Refining a minibinder against a DUF3703 domain-containing protein

The target was a DUF3703 domain-containing protein from Rhodoferax sp. Its binding site was a largely helical surface rich in leucine and alanine, with several arginines, a tryptophan and a loop phenylalanine.

Target sequence: MTDADRRHIVAWLLKRIDATDGAPQTRWRHLQAAHIAGQPLLAVHATVHLHMLRQAWRDRDPREVAGQLLRLALVPLGHATGRLPIGNSGRSDVSAFSAMAVRPDLAMLLSQAARQAAWPATRQQRGP

The starting design was a helical minibinder of 79 residues: QISNAEFKRRLREAFKAAGGEMSSEDIDAAVDLIDDDELEEAIQYYKEGQEALEQMSPEEREEMERGAFFPLFFFLFLN

Computed backbone of the complex, before any changes:
Amino acid sequence: MTDADRRHIVAWLLKRIDATDGAPQTRWRHLQAAHIAGQPLLAVHATVHLHMLRQAWRDRDPREVAGQLLRLALVPLGHATGRLPIGNSGRSDVSAFSAMAVRPDLAMLLSQAARQAAWPATRQQRGP
Amino acid sequence: QISNAEFKRRLREAFKAAGGEMSSEDIDAAVDLIDDDELEEAIQYYKEGQEALEQMSPEEREEMERGAFFPLFFFLFLN
């Protein structure tokens, strides 16, 4: 997966949060998928955590706010050390330091987002 | 080296200086809720990461610093 693919996937997921019916669980699934896809890219990784912090604040979840503040501080350290736990969802209910299997519902969202970044050649029939 | 209390103090200063929507009281309360075990792991990350942060290329450092949020973290956590 290229850096450009990751940027497109994350952009699609974050835009969908604004367009969803507003269900908190759906918004968190999109944020977690965005974290998995964006984690290798420093600026994207930080942006996803800022979105998670905002969401935790809107949810009135002080423990999640605390976890996201800590995770924001960890971003530059993780990138400088190269310790970026693969598959980590980025939410405070899992350790910030644990590599993890990607949950099936997050994998489905990631696959959907990847398809939405379809190549221009495969989309010639799009019909303006 | 850096204690839990000092790490939390630096976190409070960084987030208050970032100028977000959270009040100082909300930041203080949130930092106080950080799990001690996770904080200790973060401090170990910090100790290991200080030298790596100093060795980053000028391009990588400049990229991190473009976000208004991260220059304050670099300043507070590099020293």

All structures and binding outcomes described here came from computation, and none was measured. Each variant was made from, and compared with, the best design up to that point, called the parent sequence.

The first variant combined Met22Leu, Glu38Asp and Met64Glu. The binder's loop residue Met22 touched target Leu53, Trp57, Val65 and Leu69, its Glu38 formed a salt bridge with target Arg71, and its Met64 lay against target Leu42, Pro76 and His79. The mutations were predicted to destabilize the complex. Leu22 kept only target Trp57 and Leu69, Asp38 lost the salt bridge, and Glu64 found no stable partner, so any of the three could have contributed.

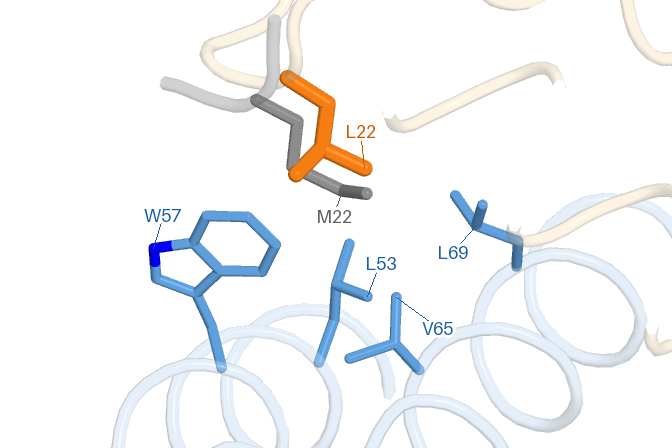
Met22Leu beside target Leu53, Trp57, Val65 and Leu69, with the old side chain gray, the new one orange and target residues blue. Only one of the repeated predictions is pictured each time, with dashes for its possible hydrogen bonds; the text goes by what most predictions agree on, which may be fewer bonds.

Next came Gln44Val, Ala52Lys and Phe69Leu. Binder Gln44 had no lasting target contact, Ala52 touched target Ala80, and Phe69 touched target Leu72. In the model this set seemed to help binding, and it became the parent sequence. Lys52 stayed on target Ala80, the new leucine met target Ala46, and binder Glu48 and Leu76 gained contacts. The helices may have settled more favorably, though no single mutation could be credited.

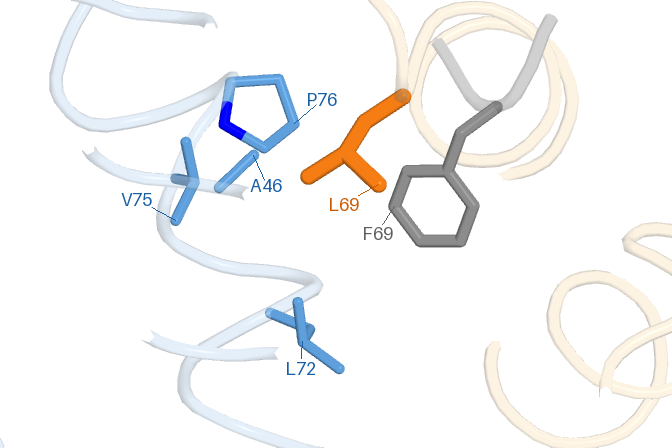
Phe69Leu near target Ala46, Leu72, Val75 and Pro76, with the old binder laid onto the new pose.

Leu11Phe, Glu38His and Tyr46Met changed the salt-bridging glutamate and two residues that grazed target Ala73 and Leu77, respectively. Predicted binding was sharply down. The binder could not be placed with confidence, so there were no contacts to interpret, although losing the negative charge opposite target Arg71 was a plausible cause.

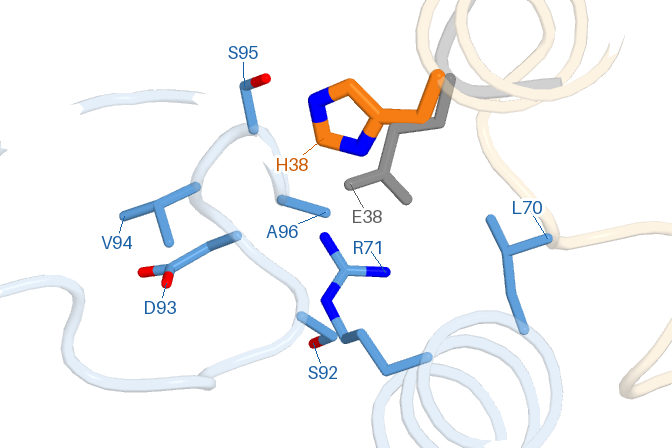
Glu38His with target Leu70, Arg71 and Ser92 through Ala96.

Leu33Phe and Gly49Leu enlarged a second-helix residue resting on target Pro62 and a third-helix glycine just within reach of target Leu77 and Thr81. The modelled complex became less stable. Phe33 added target Arg63 and Ala66, and Leu49 pressed against target Leu77 and Ala80. These gains did not explain the result, though one of the side chains may have been too bulky.

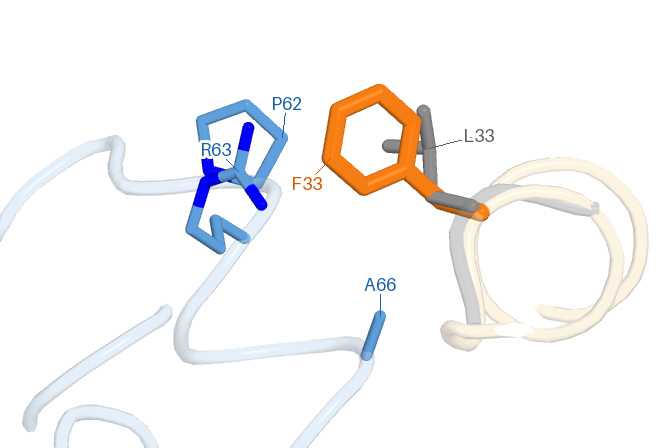
Leu33Phe with target Pro62, Arg63 and Ala66.

Asp26Glu and Glu41Lys altered acidic residues lying against target Trp57 and Phe97, respectively. The pair seemed neutral for predicted binding and was not kept. Each new side chain held the same aromatic partner, suggesting that the charge at binder position 41 mattered little.

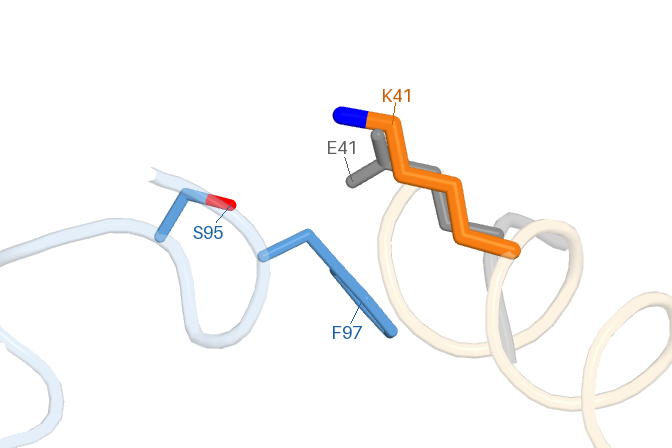
Glu41Lys with target Ser95 and Phe97.

Another variant carried Ile34Leu, Glu38Asp, Leu72Gln and Leu76Met. Binder Ile34 touched target Ala66 and Leu70, Glu38 paired with target Arg71, and both fifth-helix leucines touched target Ala73. Computed binding was about flat, so the parent sequence stayed. Leu34 preserved its contacts, but Asp38 lost the salt bridge, and Gln72 and Met76 disengaged. New packing by binder Phe7, Phe15 and Ala30 may have compensated.

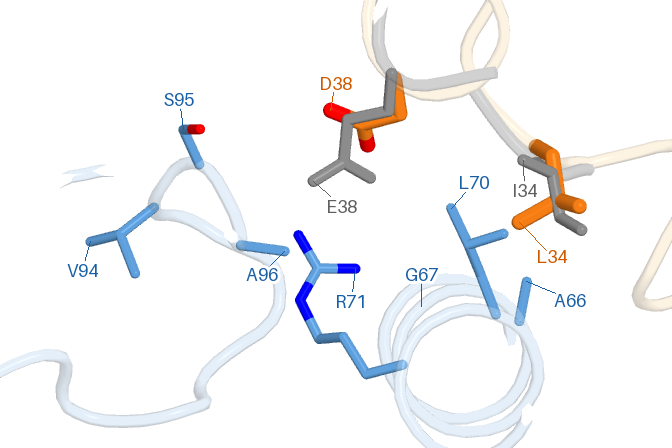
Glu38Asp and Ile34Leu with target Ala66, Leu70, Arg71 and Val94 through Ala96.

Met22Gln and Ala30Ile addressed one patch, where binder Met22 covered target Trp57, Val65 and Leu69, and binder Ala30 skimmed target Val65, Ala66 and Leu69. They were predicted to destabilize the complex greatly. Ile30 spread across the patch, but Gln22 kept only the tryptophan, and binder Phe15 and Asp26 lost contacts. A polar amide probably suited this greasy surface poorly, and isoleucine may have displaced its neighbors.

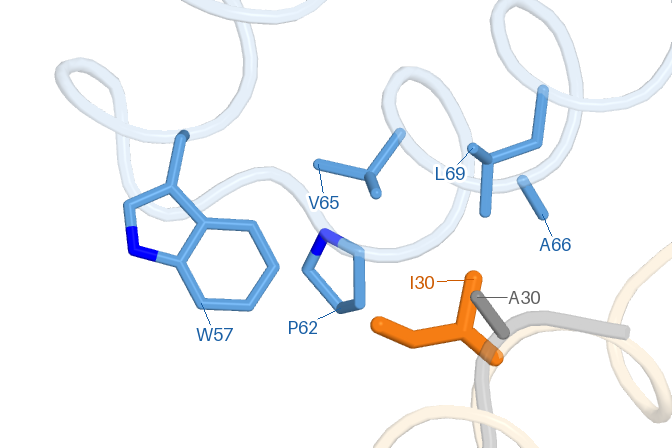
Ala30Ile with target Trp57, Pro62, Val65, Ala66 and Leu69.

Met22Gln was then paired with Glu48Asp, shortening a glutamate that touched target Thr81 and formed a salt bridge with target Arg83. This seemed to hurt modelled binding. Gln22 again held only target Trp57, while Asp48 scarcely reached either partner. Both reduced hydrophobic cover and the lost charge pair were likely costs.

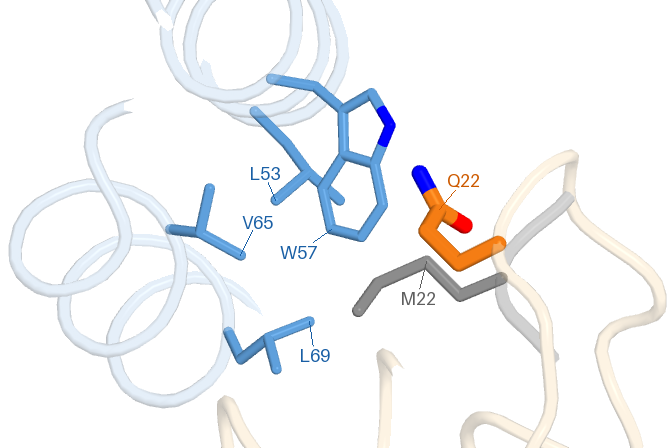
Met22Gln with target Leu53, Trp57, Val65 and Leu69.

Asp26Glu, Met64Tyr and Phe73Leu followed. In the parent sequence, Asp26 touched target Trp57, Met64 had no persistent contact, and Phe73 rested on target Pro76. Predicted binding was roughly level, and the set was dropped. Glu26 kept the tryptophan, while Tyr64 reached target Leu42 and Pro76 and hydrogen-bonded to the backbone of target Ala80. Leu73 nearly let go of the proline, perhaps cancelling that gain.

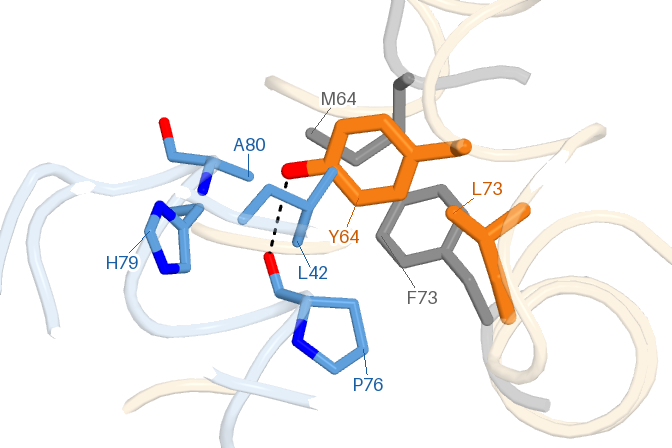
Met64Tyr and Phe73Leu with target Leu42, Pro76, His79 and Ala80.

Met22Leu, Ala30Pro, Glu38Asp and Met64Arg changed two residues facing target Val65 and Leu69, the partner of target Arg71, and the unengaged methionine. The computed complex was destabilized. Asp38 retained the salt bridge and Pro30 gained packing, but Leu22 and Arg64 made only glancing contact. Proline, which lacks a backbone amide hydrogen, may have strained the binder's second helix.

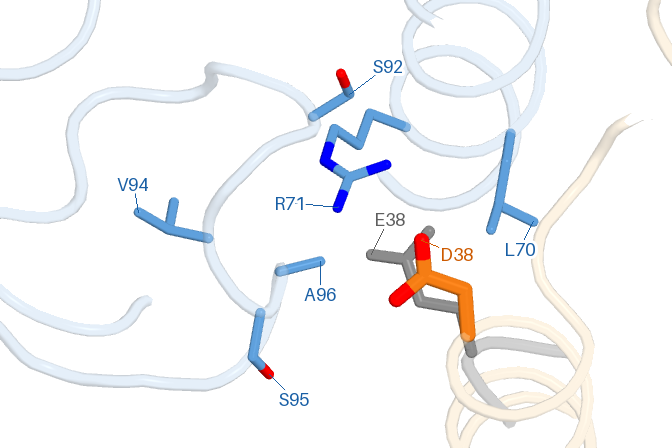
Glu38Asp with target Leu70, Arg71, Ser92 and Val94 through Ala96.

Met22Leu appeared next with Glu41Gly, Gly49Val and Phe70Leu. Binder Met22 lay on the patch around target Trp57, Glu41 touched target Phe97, Gly49 grazed target Leu77 and Thr81, and Phe70 had no regular partner. The combination seemed to help predicted binding and became the parent sequence. Leu22 held target Trp57 and Leu69, Gly41 largely released the phenylalanine, Val49 met target Leu77 and Ala80, and binder Leu70 found target Leu42. Valine may have filled a gap more comfortably than the earlier Leu49, although neither was tested alone.

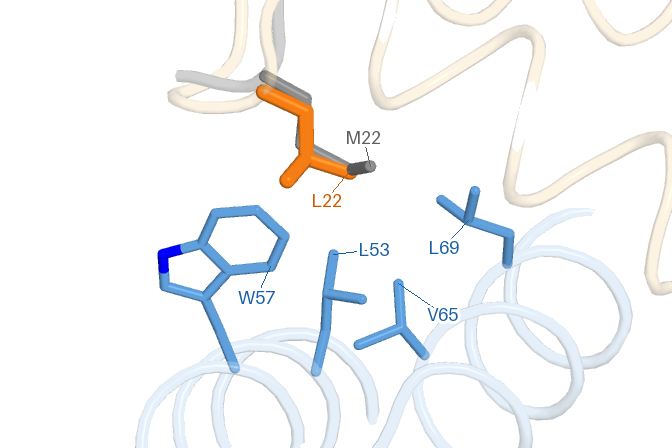
Met22Leu with target Leu53, Trp57, Val65 and Leu69.

Leu22Met, Gly41Glu and Lys52Ala restored three starting residues. Binder Leu22 touched target Trp57 and Leu69, Gly41 brushed target Phe97, and Lys52 now hydrogen-bonded to the backbone of target Ala80. Expected binding was down. Met22 and Glu41 recovered their original contacts, but Ala52 had none, and binder Ala42 and Tyr45 lost some packing. The missing hydrogen bond was one possible explanation.

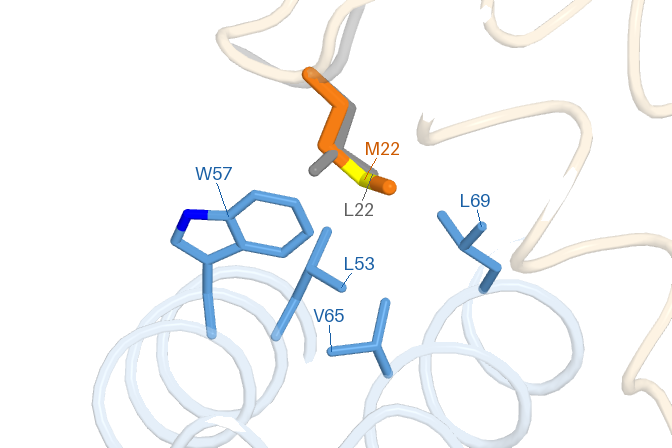
Leu22Met with target Leu53, Trp57, Val65 and Leu69.

Ala30Val was then combined with Glu38Asp. Binder Ala30 sat on target Ala66, while Glu38 touched target Leu70 and Phe97, paired with target Arg71 and hydrogen-bonded to the backbone of target Ala96. The prediction was a less stable complex. Val30 added target Val65, and Asp38 kept the salt bridge but lost target Ala96 and Phe97. Aspartate, one carbon shorter, apparently could not span both helix and loop.

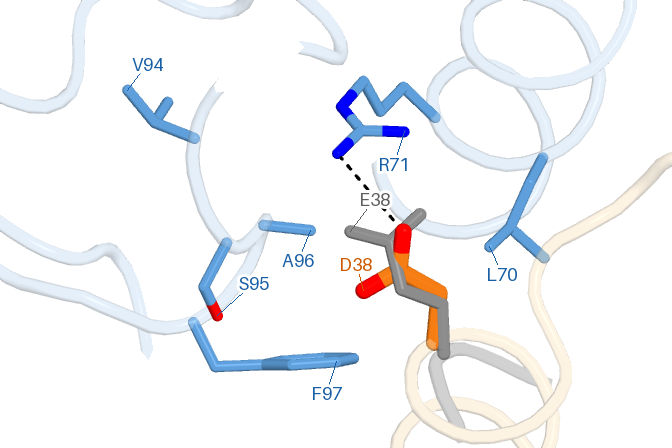
Glu38Asp with target Leu70, Arg71 and Val94 through Phe97.

Tyr45Gln and Leu76Phe replaced a third-helix tyrosine touching target Leu77, Gly78, Arg83 and Phe97, and a fifth-helix leucine that no longer had a steady contact. They seemed to help computed binding, and both entered the parent sequence. Gln45 kept target Leu77 and Arg83, Phe76 covered target Leu72, Ala73 and Pro76, and binder Leu69 and Leu72 gained contacts. The broad ring plausibly anchored the fifth helix on this nonpolar surface, though its effect could not be separated from the glutamine's.

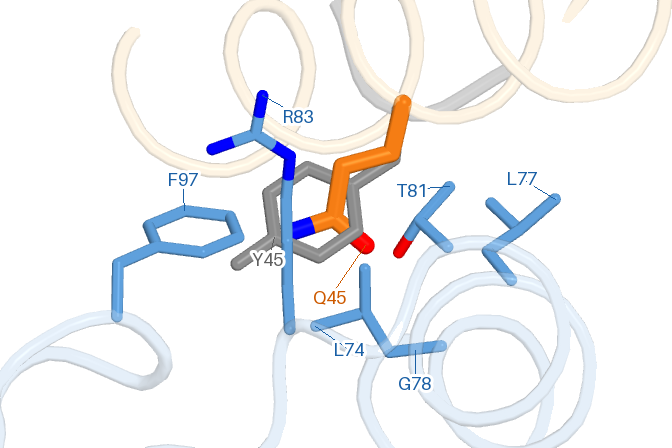
Tyr45Gln with target Leu74, Leu77, Gly78, Thr81, Arg83 and Phe97.

Leu22Glu and Val31Leu altered the leucine resting on target Trp57 and a valine that skimmed target Leu69. Predicted binding was far lower. Neither new residue held onto the target, and binder Glu38 lost target Phe97. A carboxylate is costly to strip of water, which probably kept Glu22 off the hydrophobic patch.

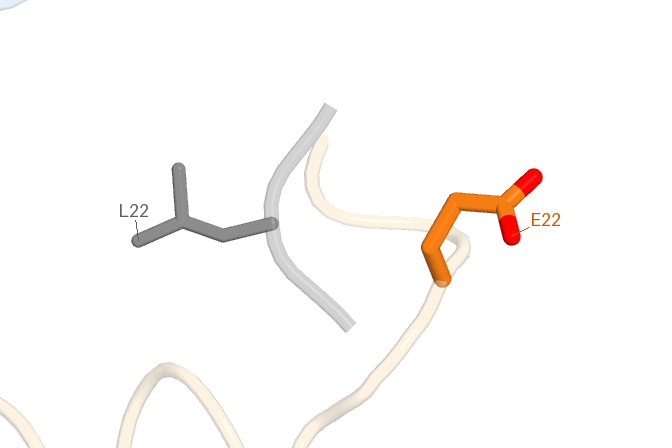
Leu22Glu, with the old binder laid onto the new pose.

Leu33Met, Gln45Arg and Glu48Asp changed the residue on target Pro62 and two neighbors of target Arg83. They were predicted to destabilize the complex. Met33 added target Arg63, and Asp48 kept its salt bridge but lost target Thr81. Arg45 reached target Phe97 and hydrogen-bonded to the backbone of target Arg83, yet brought its positive charge close to that arginine. Repulsion may have outweighed the added contacts.

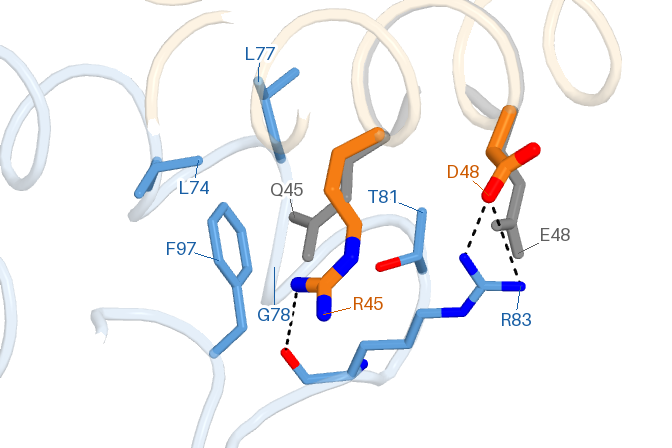
Gln45Arg and Glu48Asp with target Leu77, Thr81, Arg83 and Phe97.

Glu38Val and Leu69Ile replaced the glutamate linking target Arg71 and Ala96, and a binder leucine nestled among target Leu42, Pro76, His79 and Ala80. In the model they seemed to hurt binding severely. Val38 retained only target Leu70, and Ile69 lost steady contact altogether, although binder Asp35 gained a salt bridge with target Arg63. Valine could not supply the polar bonds, and isoleucine's branching near the backbone may have fitted poorly.

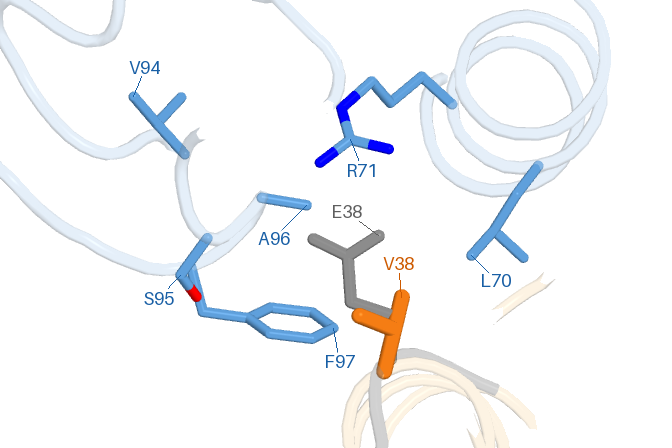
Glu38Val with target Leu70, Arg71 and Val94 through Phe97.

The best design overall was the variant that introduced Tyr45Gln and Leu76Phe, which also inherited Met22Leu, Glu41Gly, Gln44Val, Gly49Val, Ala52Lys, Phe69Leu and Phe70Leu. It was predicted to bind far better than the starting design, and its interface was modelled with confidence.

Final sequence: QISNAEFKRRLREAFKAAGGELSSEDIDAAVDLIDDDELEGAIVQYKEVQEKLEQMSPEEREEMERGALLPLFFFFFLN

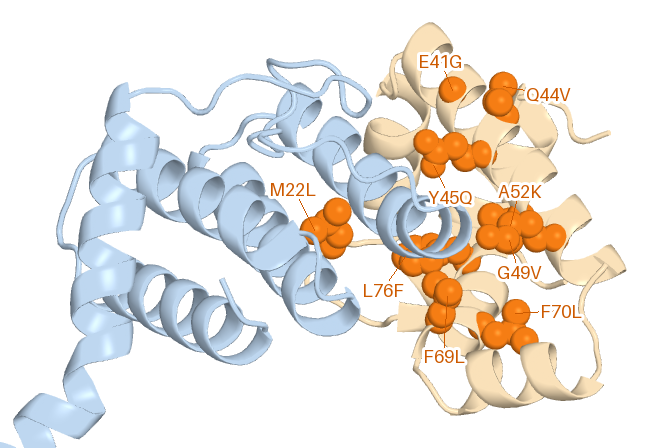
The final complex, with the target pale blue, the binder pale orange and side chains that differ from the start as orange spheres.

The predictions favored a binder that covered the target's nonpolar helices and matched its arginines with acids of sufficient reach. Glutamate at binder position 38 engaged target Arg71 and the loop at Ala96 and Phe97, while glutamate at 48 paired with target Arg83. Nearby, the preferred combination had neutral glutamine at 45, compact valine at 49 against target Leu77 and Ala80, and lysine at 52 to reach the target backbone. Hydrophobic cover came from binder Phe15 and Ile34, from Leu22 on target Trp57, and from the fifth helix, whose Leu69 and Phe76 packed around target Pro76.

The predictions generally disfavored polar or charged residues at binder position 22, shorter acids at 38 and 48, loss of the charge at 38, a positive charge at 45, and replacement of the small Ala30 or of Leu33. Because every variant carried several mutations, these preferences remained inferences, and added contacts alone did not reliably improve predicted binding.